The target is JGU72_01285, a bacterial protein of the UPF0102 family, and the sequence used here may be just one domain of it. The binder is a 63-residue minibinder. Nothing here is measured: every structure and every outcome comes from computation.

Target sequence: MGNKLALGAYGEGLAAEFLTAAGMTITHRNWRCRYGELDIVGQIGDEIVFVEVKTRTGRGFGIPAEAVTLDKQGRIRRLALLWLAERAGTYAPIRFDVVSVLIEFGREPVIEHLPGVF

Starting binder: MKPPSKEELLSFIDQKFPIIISFNPSDSEIIFIVKILIDNLNPDPEMKKALYKRLEEFIKKRQ

A model of the two together, with the target as the first chain:
Amino acid sequence: MGNKLALGAYGEGLAAEFLTAAGMTITHRNWRCRYGELDIVGQIGDEIVFVEVKTRTGRGFGIPAEAVTLDKQGRIRRLALLWLAERAGTYAPIRFDVVSVLIEFGREPVIEHLPGVF
Amino acid sequence: MKPPSKEELLSFIDQKFPIIISFNPSDSEIIFIVKILIDNLNPDPEMKKALYKRLEEFIKKRQ
């Protein structure tokens, strides 16, 4: 239990640092409501960006680690809608990104940012 | 604690509707968010049911 939770939190922290260095102003991390959770919400330029962080420890199984299922995509869109509806007076174009974080013992983390993937 | 009037509910939804539409949502996404906005205001059960039905009729007319 603790290893997966700690690893996920560590990976999300690395993703947040990466995105900040890339110019994102992060407004929320782990935004929660009764319907689920959004990993990272931020802004790059005029776009509001919703980021799903995928942390993994192994390089190798057939499905790309960055893939987000259609069901998960729909859930993320609904949570983003809720996030937007709770804000006052804001209009902006939106974007959904994935950040993949590969963590391996004895190696530097590998971070891959996939902008606008859905 | 006190349930909102129908007019208060409609005003609240009208305030949020431009934000919702700017998201370019599907009909099912509109139904999802508006039902949640209604629920969050804790209307009495008959008002909730009537508003849900009006929402579904509104979506149907968009077709």
């Amino acid at each position: 239990m603790g290893n997966k939770l700690a690893l996920g939190a560590y990976g999300e922290g690395l993703a947040a640092e990466f995105l900040t260095a890339a110019g994102m102003t992060i407004t929320h991390r782990n935004w929660r409501c009764r319907y689920g959770e959004l990993d990272i919400v931020g802004q790059i330029g005029d776009e509001i960006v919703f980021v799903e962080v995928k942390t993994r420890t192994g390089r190798g199984f057939g499905i790309p680690a960055e893939a987000v299922t259609l069901d998960k995509q729909g859930r993320i869109r609904r949570l983003a809608l809720l996030w937007l509806a709770e804000r006052a007076g804001t209009y902006a174009p939106i974007r959904f990104d994935v950040v993949s974080v590969l963590i391996e013992f004895g190696r530097e983390p590998v971070i891959e940012h996939l902008p606008g993937v859905f | 604690m006190k349930p909102p009037s129908k007019e208060e509910l409609l005003s609240f939804i009208d305030q949020k509707f431009p934000i919702i539409i700017s998201f370019n949502p599907s009909d099912s996404e509109i139904i999802f968010i508006v039902k949640i906005l209604i629920d969050n205001l804790n209307p009495d059960p008959e008002m909730k049911k009537a508003l849900y039905k009006r929402l579904e009729e509104f979506i149907k007319k968009r077709q």

The site centers on a target helix that includes Arg77, Arg78, Leu81, Leu82, Leu84, Ala85 and Glu86. A loop from Ala88 to Ala92 follows, then Ile94 on a strand, while a separate loop supplies Arg34 and Tyr35. These two and all residues numbered above 63 belong to the target, and the rest to the binder. Each trial edits the best design so far, called the parent.

## Trial 1: Positions 16 and 29

What happens with Lys16Tyr in the binder's first helix and Glu29Lys in its second? The pair ranks worse and is dropped. One edit removes a positive charge and the other reverses a negative one, but neither the starting design nor the variant is placed reliably on the target, so contacts cannot explain the result.

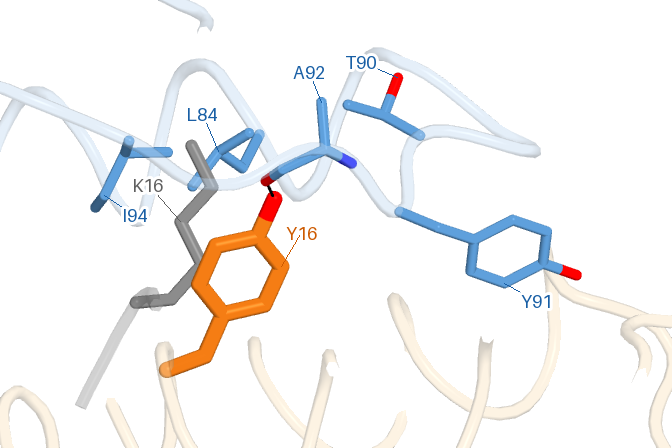
Lys16Tyr near target Leu84, Thr90 and Tyr91, with the old binder laid onto the new pose, the old side chain gray, the new one orange and target residues blue. Each close-up shows one of several predicted models, with close polar atoms joined by dashes; the description keeps to bonds found in a majority of the models.

## Trial 2: Two tryptophans

How does the design respond to Asn24Trp, in the loop after the first helix, together with Glu29Trp? The predicted effect is negative, and the parent stays. Large aromatic rings replace polar side chains, yet the binder's position remains too uncertain to say what they touch.

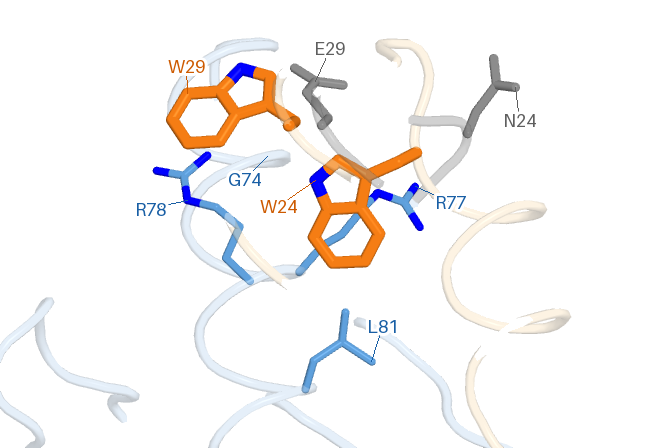
Asn24Trp and Glu29Trp near target Arg77, Arg78 and Leu81, with the old binder laid onto the new pose.

## Trial 3: Alanine at 36

What does Ile36Ala do in the second helix? It brings a large predicted gain and becomes the parent. The binder now settles into a well-defined position, with Ala36 against the target's Tyr35 and Leu82. A plausible reading is that the helix must come very close here, and a methyl group fits where branched isoleucine does not.

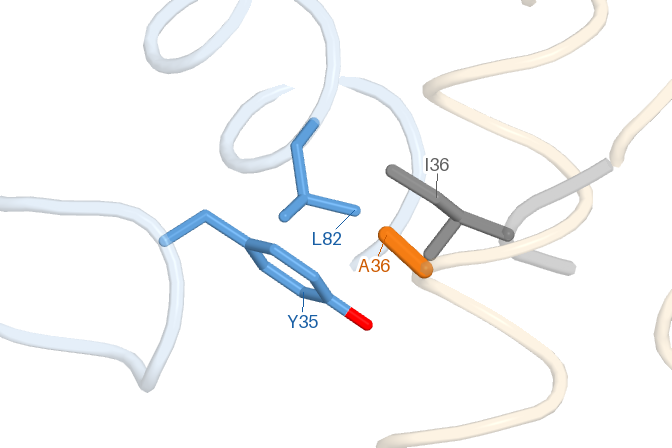
Ile36Ala beside target Tyr35 and Leu82.

## Trial 4: Positions 10 and 23

What comes of Leu10Val and Phe23Gln, both in the first helix? The ranking is essentially unchanged, and neither is kept. Position 10 has no lasting contact with the target. Like phenylalanine, Gln23 lies against Leu81, Leu84 and Ile94 and hydrogen-bonds to Arg77 through its backbone. It gives up Tyr91 but adds a hydrogen bond to the backbone of Ala92, while Phe32 loses touch with Leu82. These changes may roughly cancel.

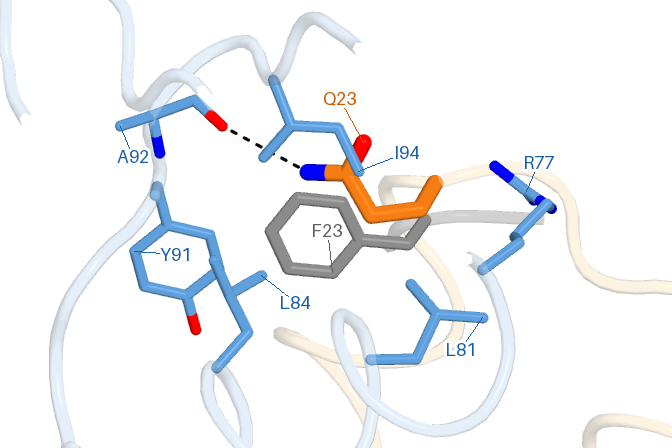
Phe23Gln among target Arg77, Leu81, Leu84, Tyr91, Ala92 and Ile94.

## Trial 5: Phenylalanine at 19

How does Ile19Phe fare in the first helix? The variant is expected to be a weaker binder and is set aside. Ile19 rests on Ala88 and Gly89, whereas the ring meets Leu84, Thr90 and Tyr91. Glu29 picks up Arg78, but Lys16 and Ile20 both leave Ala85, and Phe23 leaves Tyr91. The bulkier side chain seems to disturb how the helix sits.

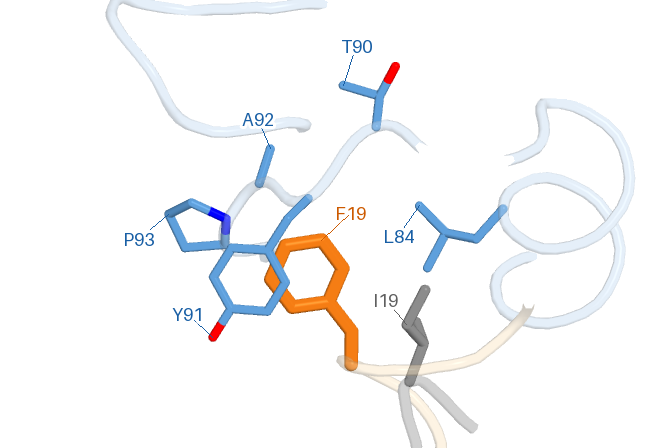
Ile19Phe near target Leu84, Thr90 and Tyr91, with the old binder laid onto the new pose.

## Trial 6: Positions 23 and 33

What if Phe23Gln is paired with Ile33Val in the second helix? This ranks better, and both edits carry forward. Gln23 again trades Tyr91 for a hydrogen bond to the Ala92 backbone. Ile33 touches Leu81, while the smaller valine reaches Leu82 as well. Elsewhere, Ile19 gains Leu84 and Phe32 loses Leu82. The neutral result in trial 4 hints that a snugger fit at 33 matters, though Ile33Val is not tested alone.

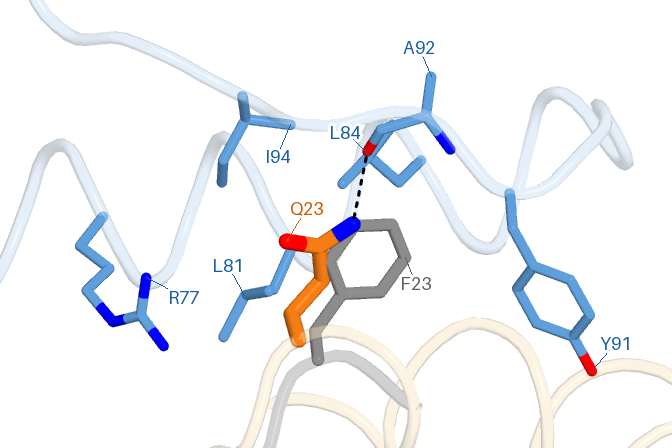
Phe23Gln with target Arg77, Leu81, Leu84 and Ala92.

## Trial 7: Aromatics in the second helix

What is the effect of Val33Tyr with Asp39Trp? A large predicted loss, so the parent stands. In the parent, Val33 nestles against Leu81 and Leu82, and Asp39 hydrogen-bonds to the target's Tyr35. The variant has no dependable placement at all. Crowding of a close-fitting helix is a likely cause, but either ring could be responsible.

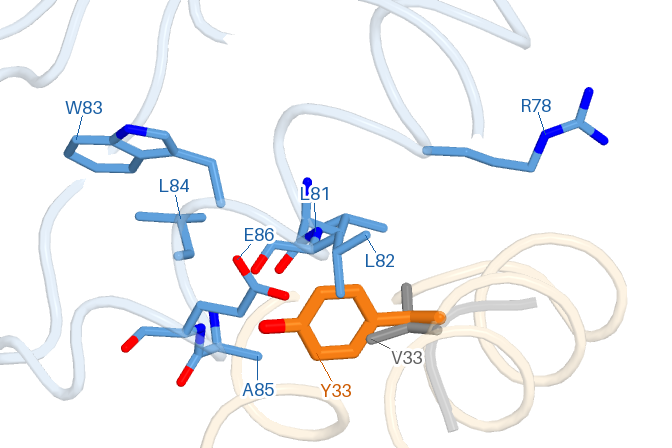
Val33Tyr near target Leu81, Leu82 and Ala85, with the variant laid onto the earlier design's pose.

## Trial 8: Aspartate at 29

How does Glu29Asp, which keeps the charge on a shorter side chain, compare? It is expected to hurt and is not kept. Glu29 forms a salt bridge with Arg77 and lies along both Arg77 and Leu81. Aspartate pairs with Arg78 instead and loses that packing, and the hydrogen bond from Gln23's backbone to Arg77 also goes. Reach appears to matter as well as charge.

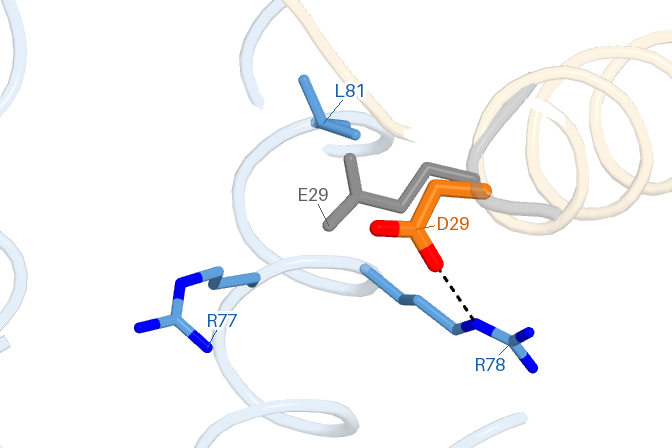
Glu29Asp with target Arg77, Arg78 and Leu81.

## Trial 9: Edits in all three helices

Where do Ile19Phe, Ala36Val, Asp39Glu and Lys61Ala take the design? It ranks far worse, and all four are discarded. Phe19 moves from Leu84 and Ala88 to Gly89, Thr90 and Tyr91. Val36 keeps alanine's partners but adds bulk. Glu39 loses the hydrogen bond to the target's Tyr35 and only grazes its Arg34, and Asn40 lets go of Glu86. Position 61, in the third helix, makes no steady contact. The blame cannot be assigned to any one edit.

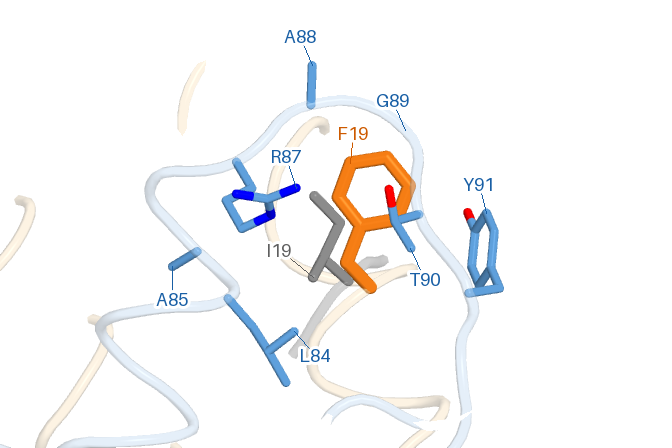
Ile19Phe beside target Leu84, Ala88, Gly89, Thr90 and Tyr91.

## Trial 10: Lysine at 36

What does Ala36Lys do by itself? The predicted effect is strongly negative, so alanine stays. Lysine touches the same target residues, Tyr35 and Leu82, so the contacts alone do not explain the drop. A long, charged side chain probably suits this close, largely nonpolar spot poorly, in line with the preference for a small residue seen in trial 3.

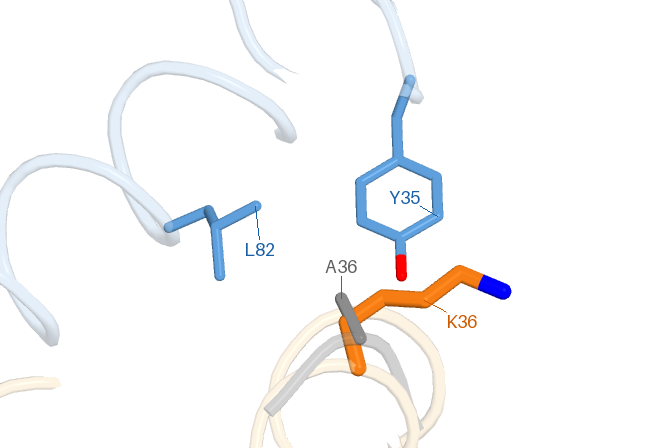
Ala36Lys against target Tyr35 and Leu82.

## Trial 11: Two glutamines

What follows from Glu29Gln and Asn40Gln in the second helix? The outcome is a predicted loss, and the pair is dropped. Gln40 preserves asparagine's hydrogen bond to Glu86. Gln29 still touches Leu81, but the neutral amide cannot form a salt bridge and loses Arg77, as does the backbone of Gln23. This echoes trial 8 and points toward position 29, without isolating it.

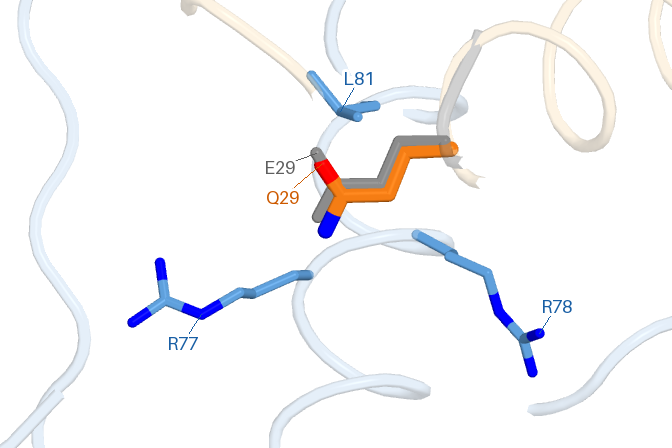
Glu29Gln with target Arg77, Arg78 and Leu81.

## Trial 12: Positions 17 and 22

How do Phe17Met and Ser22Gln play out in the first helix? Together they are expected to make a stronger binder, which becomes the parent. Position 17 has no persistent target contact before or after, and Gln22 leans on Tyr91 just as serine does. The longer side chain might cover more of the ring, but the unchanged contacts leave the gain unexplained.

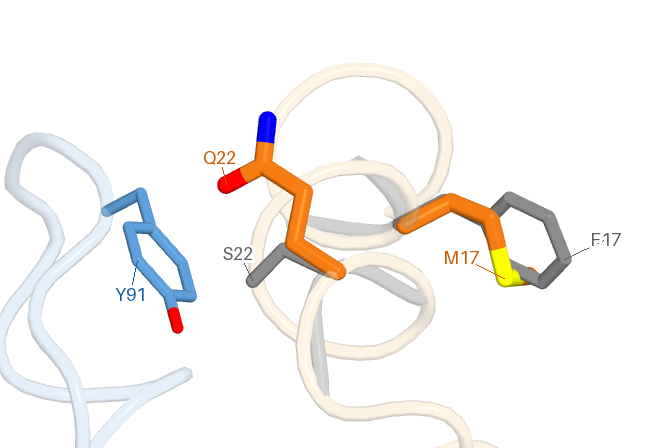
Ser22Gln and Phe17Met, with target Tyr91.

## Trial 13: Position 19 in a new setting

With Met17 and Gln22 in place, what does Ile19Phe do? It ranks worse, and isoleucine remains. The ring leaves Leu84 and Ala88 for Gly89, Thr90 and Tyr91. Gln22 gains a hydrogen bond to the backbone of Tyr91, a reminder that an extra bond need not mean a better design. Isoleucine's compact shape seems to suit the end of the target helix better.

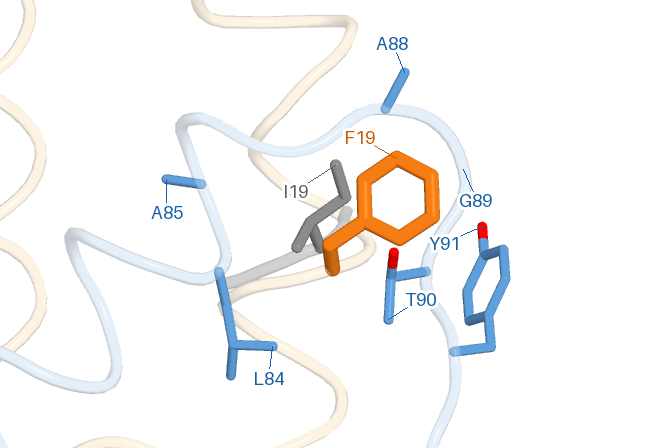
Ile19Phe near target Leu84, Ala88, Gly89, Thr90 and Tyr91.

## Trial 14: Leucine at 20

What changes with Ile20Leu in the first helix? The predicted effect is about neutral, and the parent is retained. Isoleucine touches Ala85, whereas leucine, which branches farther from the backbone, touches Leu81. Ile19 also slips off Leu84. Either isomer appears to serve on this nonpolar face.

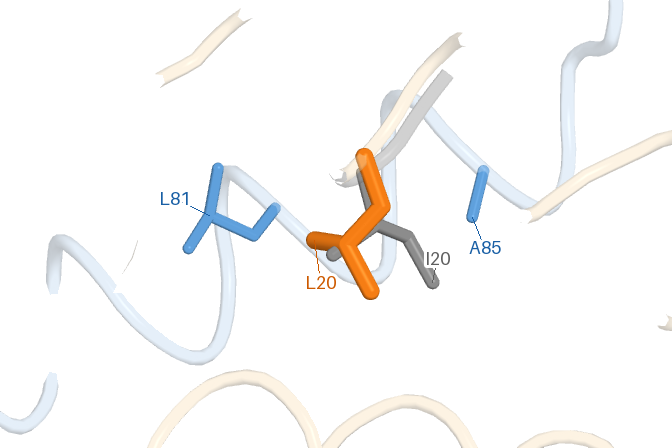
Ile20Leu with target Leu81 and Ala85.

## Trial 15: Positions 19 and 44

How does Ile19Phe perform alongside Asp44Thr, in the loop after the second helix? The combination is expected to hurt and goes no further. Phe19 again swaps Leu84 and Ala88 for Gly89, Thr90 and Tyr91, while neither residue at 44 engages the target consistently. The result resembles Ile19Phe alone, so the ring is probably enough to account for it.

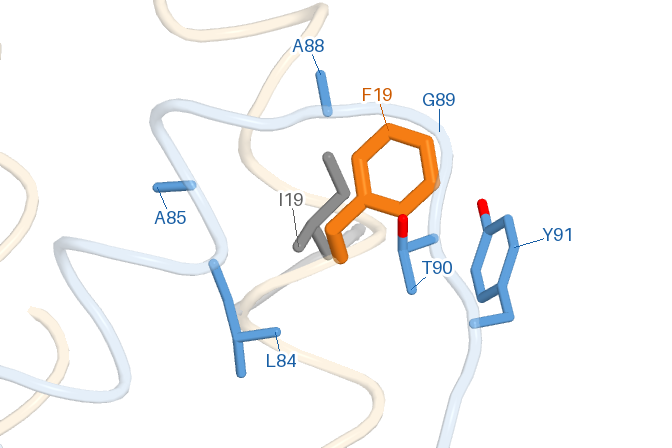
Ile19Phe with target Leu84, Ala88, Gly89, Thr90 and Tyr91.

## Trial 16: Positions 19 and 24

And what about Ile19Phe with Asn24Gly? Here the predicted loss is large, and neither edit survives. Phe19 gives up Leu84 and Ala88 and touches only Tyr91. Position 24 just brushes Arg77 as either residue. Since Ile19Phe alone costs less on this parent, glycine seems to add to the damage, perhaps by loosening the loop between the helices.

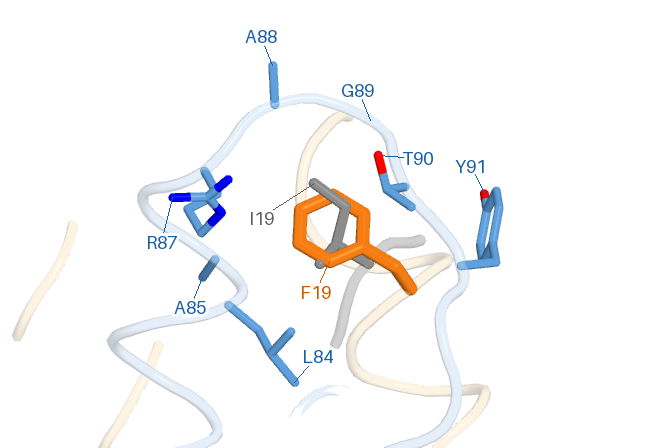
Ile19Phe near target Leu84, Ala88 and Tyr91.

## Trial 17: Four polar positions

What do Lys16Arg, Glu29Asn, Asp39Glu and Asn40Gly do together? The variant is expected to be a much weaker binder, so the parent holds. In the parent, Lys16 rests on Ala85 and hydrogen-bonds to its backbone, Glu29 pairs with Arg77, and Asn40 hydrogen-bonds to the target's Arg34 and Glu86. Asp39 only skims the target. The variant can no longer be placed with confidence, plausibly because several polar anchors change at once.

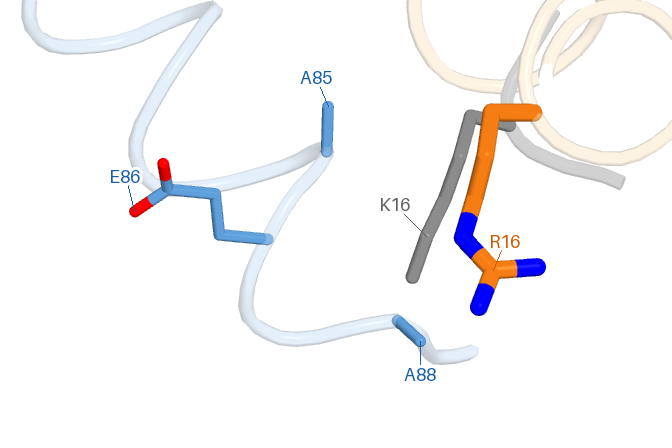
Lys16Arg near target Ala85, Glu86 and Ala88, with the variant laid onto the earlier design's pose.

## Trial 18: Three prolines and an isoleucine

What is the result of Pro4Lys, Pro18Ala, Ile20Leu and Pro25Ala? A predicted gain, and all four carry forward. Positions 4 and 18 make no steady target contact, and loop position 25 stays at the fringe of Arg77 and Leu81. Leu20 again shifts from Ala85 to Leu81. Gln15 and Lys16 gain hydrogen bonds to the backbones of Gly89 and Ala88, respectively, while Ile19 moves from Leu84 and Ala88 to Gly89.

Ile20Leu alone is neutral, so the proline replacements likely contribute. Proline lacks the backbone hydrogen that a helix uses for bonding, and removing it at 18 may let the first helix sit differently, though no variant tests this separately.

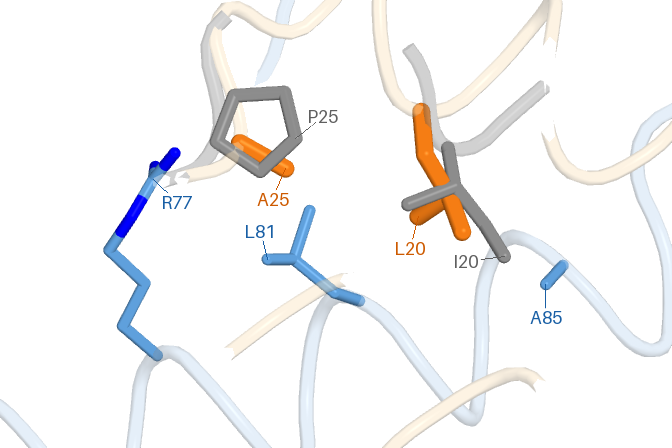
Ile20Leu and Pro25Ala with target Arg77, Leu81 and Ala85.

## Trial 19: Positions 42 and 61

What do Asn42Glu, in a loop, and Lys61Ala, in the third helix, change? The design ranks about level with the parent, and neither edit is adopted. Both make the binder more negative, but neither position holds a contact with the target, which fits the lack of effect.

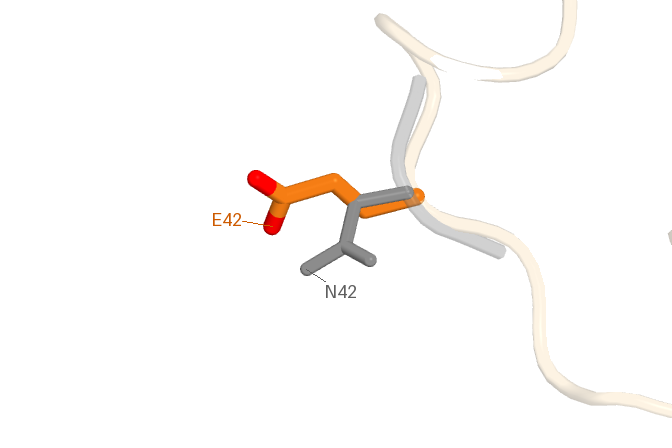
Asn42Glu, with no target residue close enough to be drawn.

## The best design

The design from trial 18 is the best overall. It ranks far above the start and has a confidently predicted interface. It carries Pro4Lys, Phe17Met, Pro18Ala, Ile20Leu, Ser22Gln, Phe23Gln, Pro25Ala, Ile33Val and Ile36Ala.

Final binder: MKPKSKEELLSFIDQKMAILIQQNASDSEIIFVVKALIDNLNPDPEMKKALYKRLEEFIKKRQ

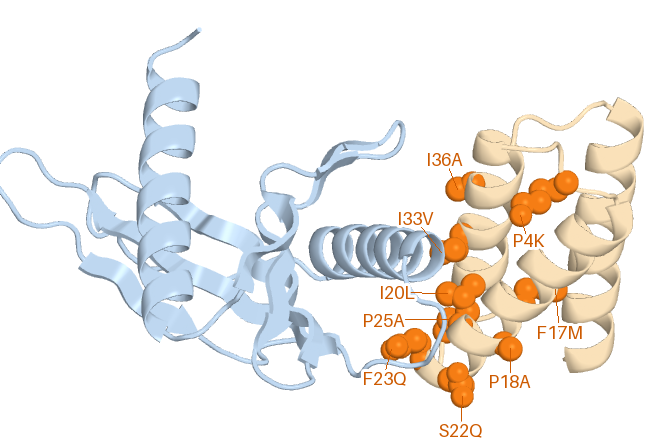
The whole final complex, with the target pale blue, the binder pale orange and side chains that differ from the start as orange spheres.

## What this target wants

The predictions favor a second helix that lies close against the target. The clearest preference is for alanine at 36, facing the target's Tyr35 and Leu82. Compact Val33 covers Leu81 and Leu82. Phe32 meets the target's Tyr35 and Arg78, and Leu37 meets Leu82, Ala85 and Glu86, though neither is varied. Polar residues flank this core: glutamate at 29 has the length and charge to pair with Arg77, and the amide of Asn40 hydrogen-bonds to Glu86.

On the first helix, the models favor isoleucine at 19 and accept either isoleucine or leucine at 20. Gln22 rests on Tyr91, and Gln23 spans Leu81, Leu84, Tyr91 and Ile94. The polar tips of Gln15, Lys16 and Gln23 find target backbone from Ala85 to Ala92, while the binder's own backbone at 23 and 24 holds Arg77.

The predictions argue against larger side chains at 36, phenylalanine at 19, and a shorter or uncharged residue at 29. On evidence from combined edits only, they also disfavor glycine at 24 and large aromatics at 33 and 39.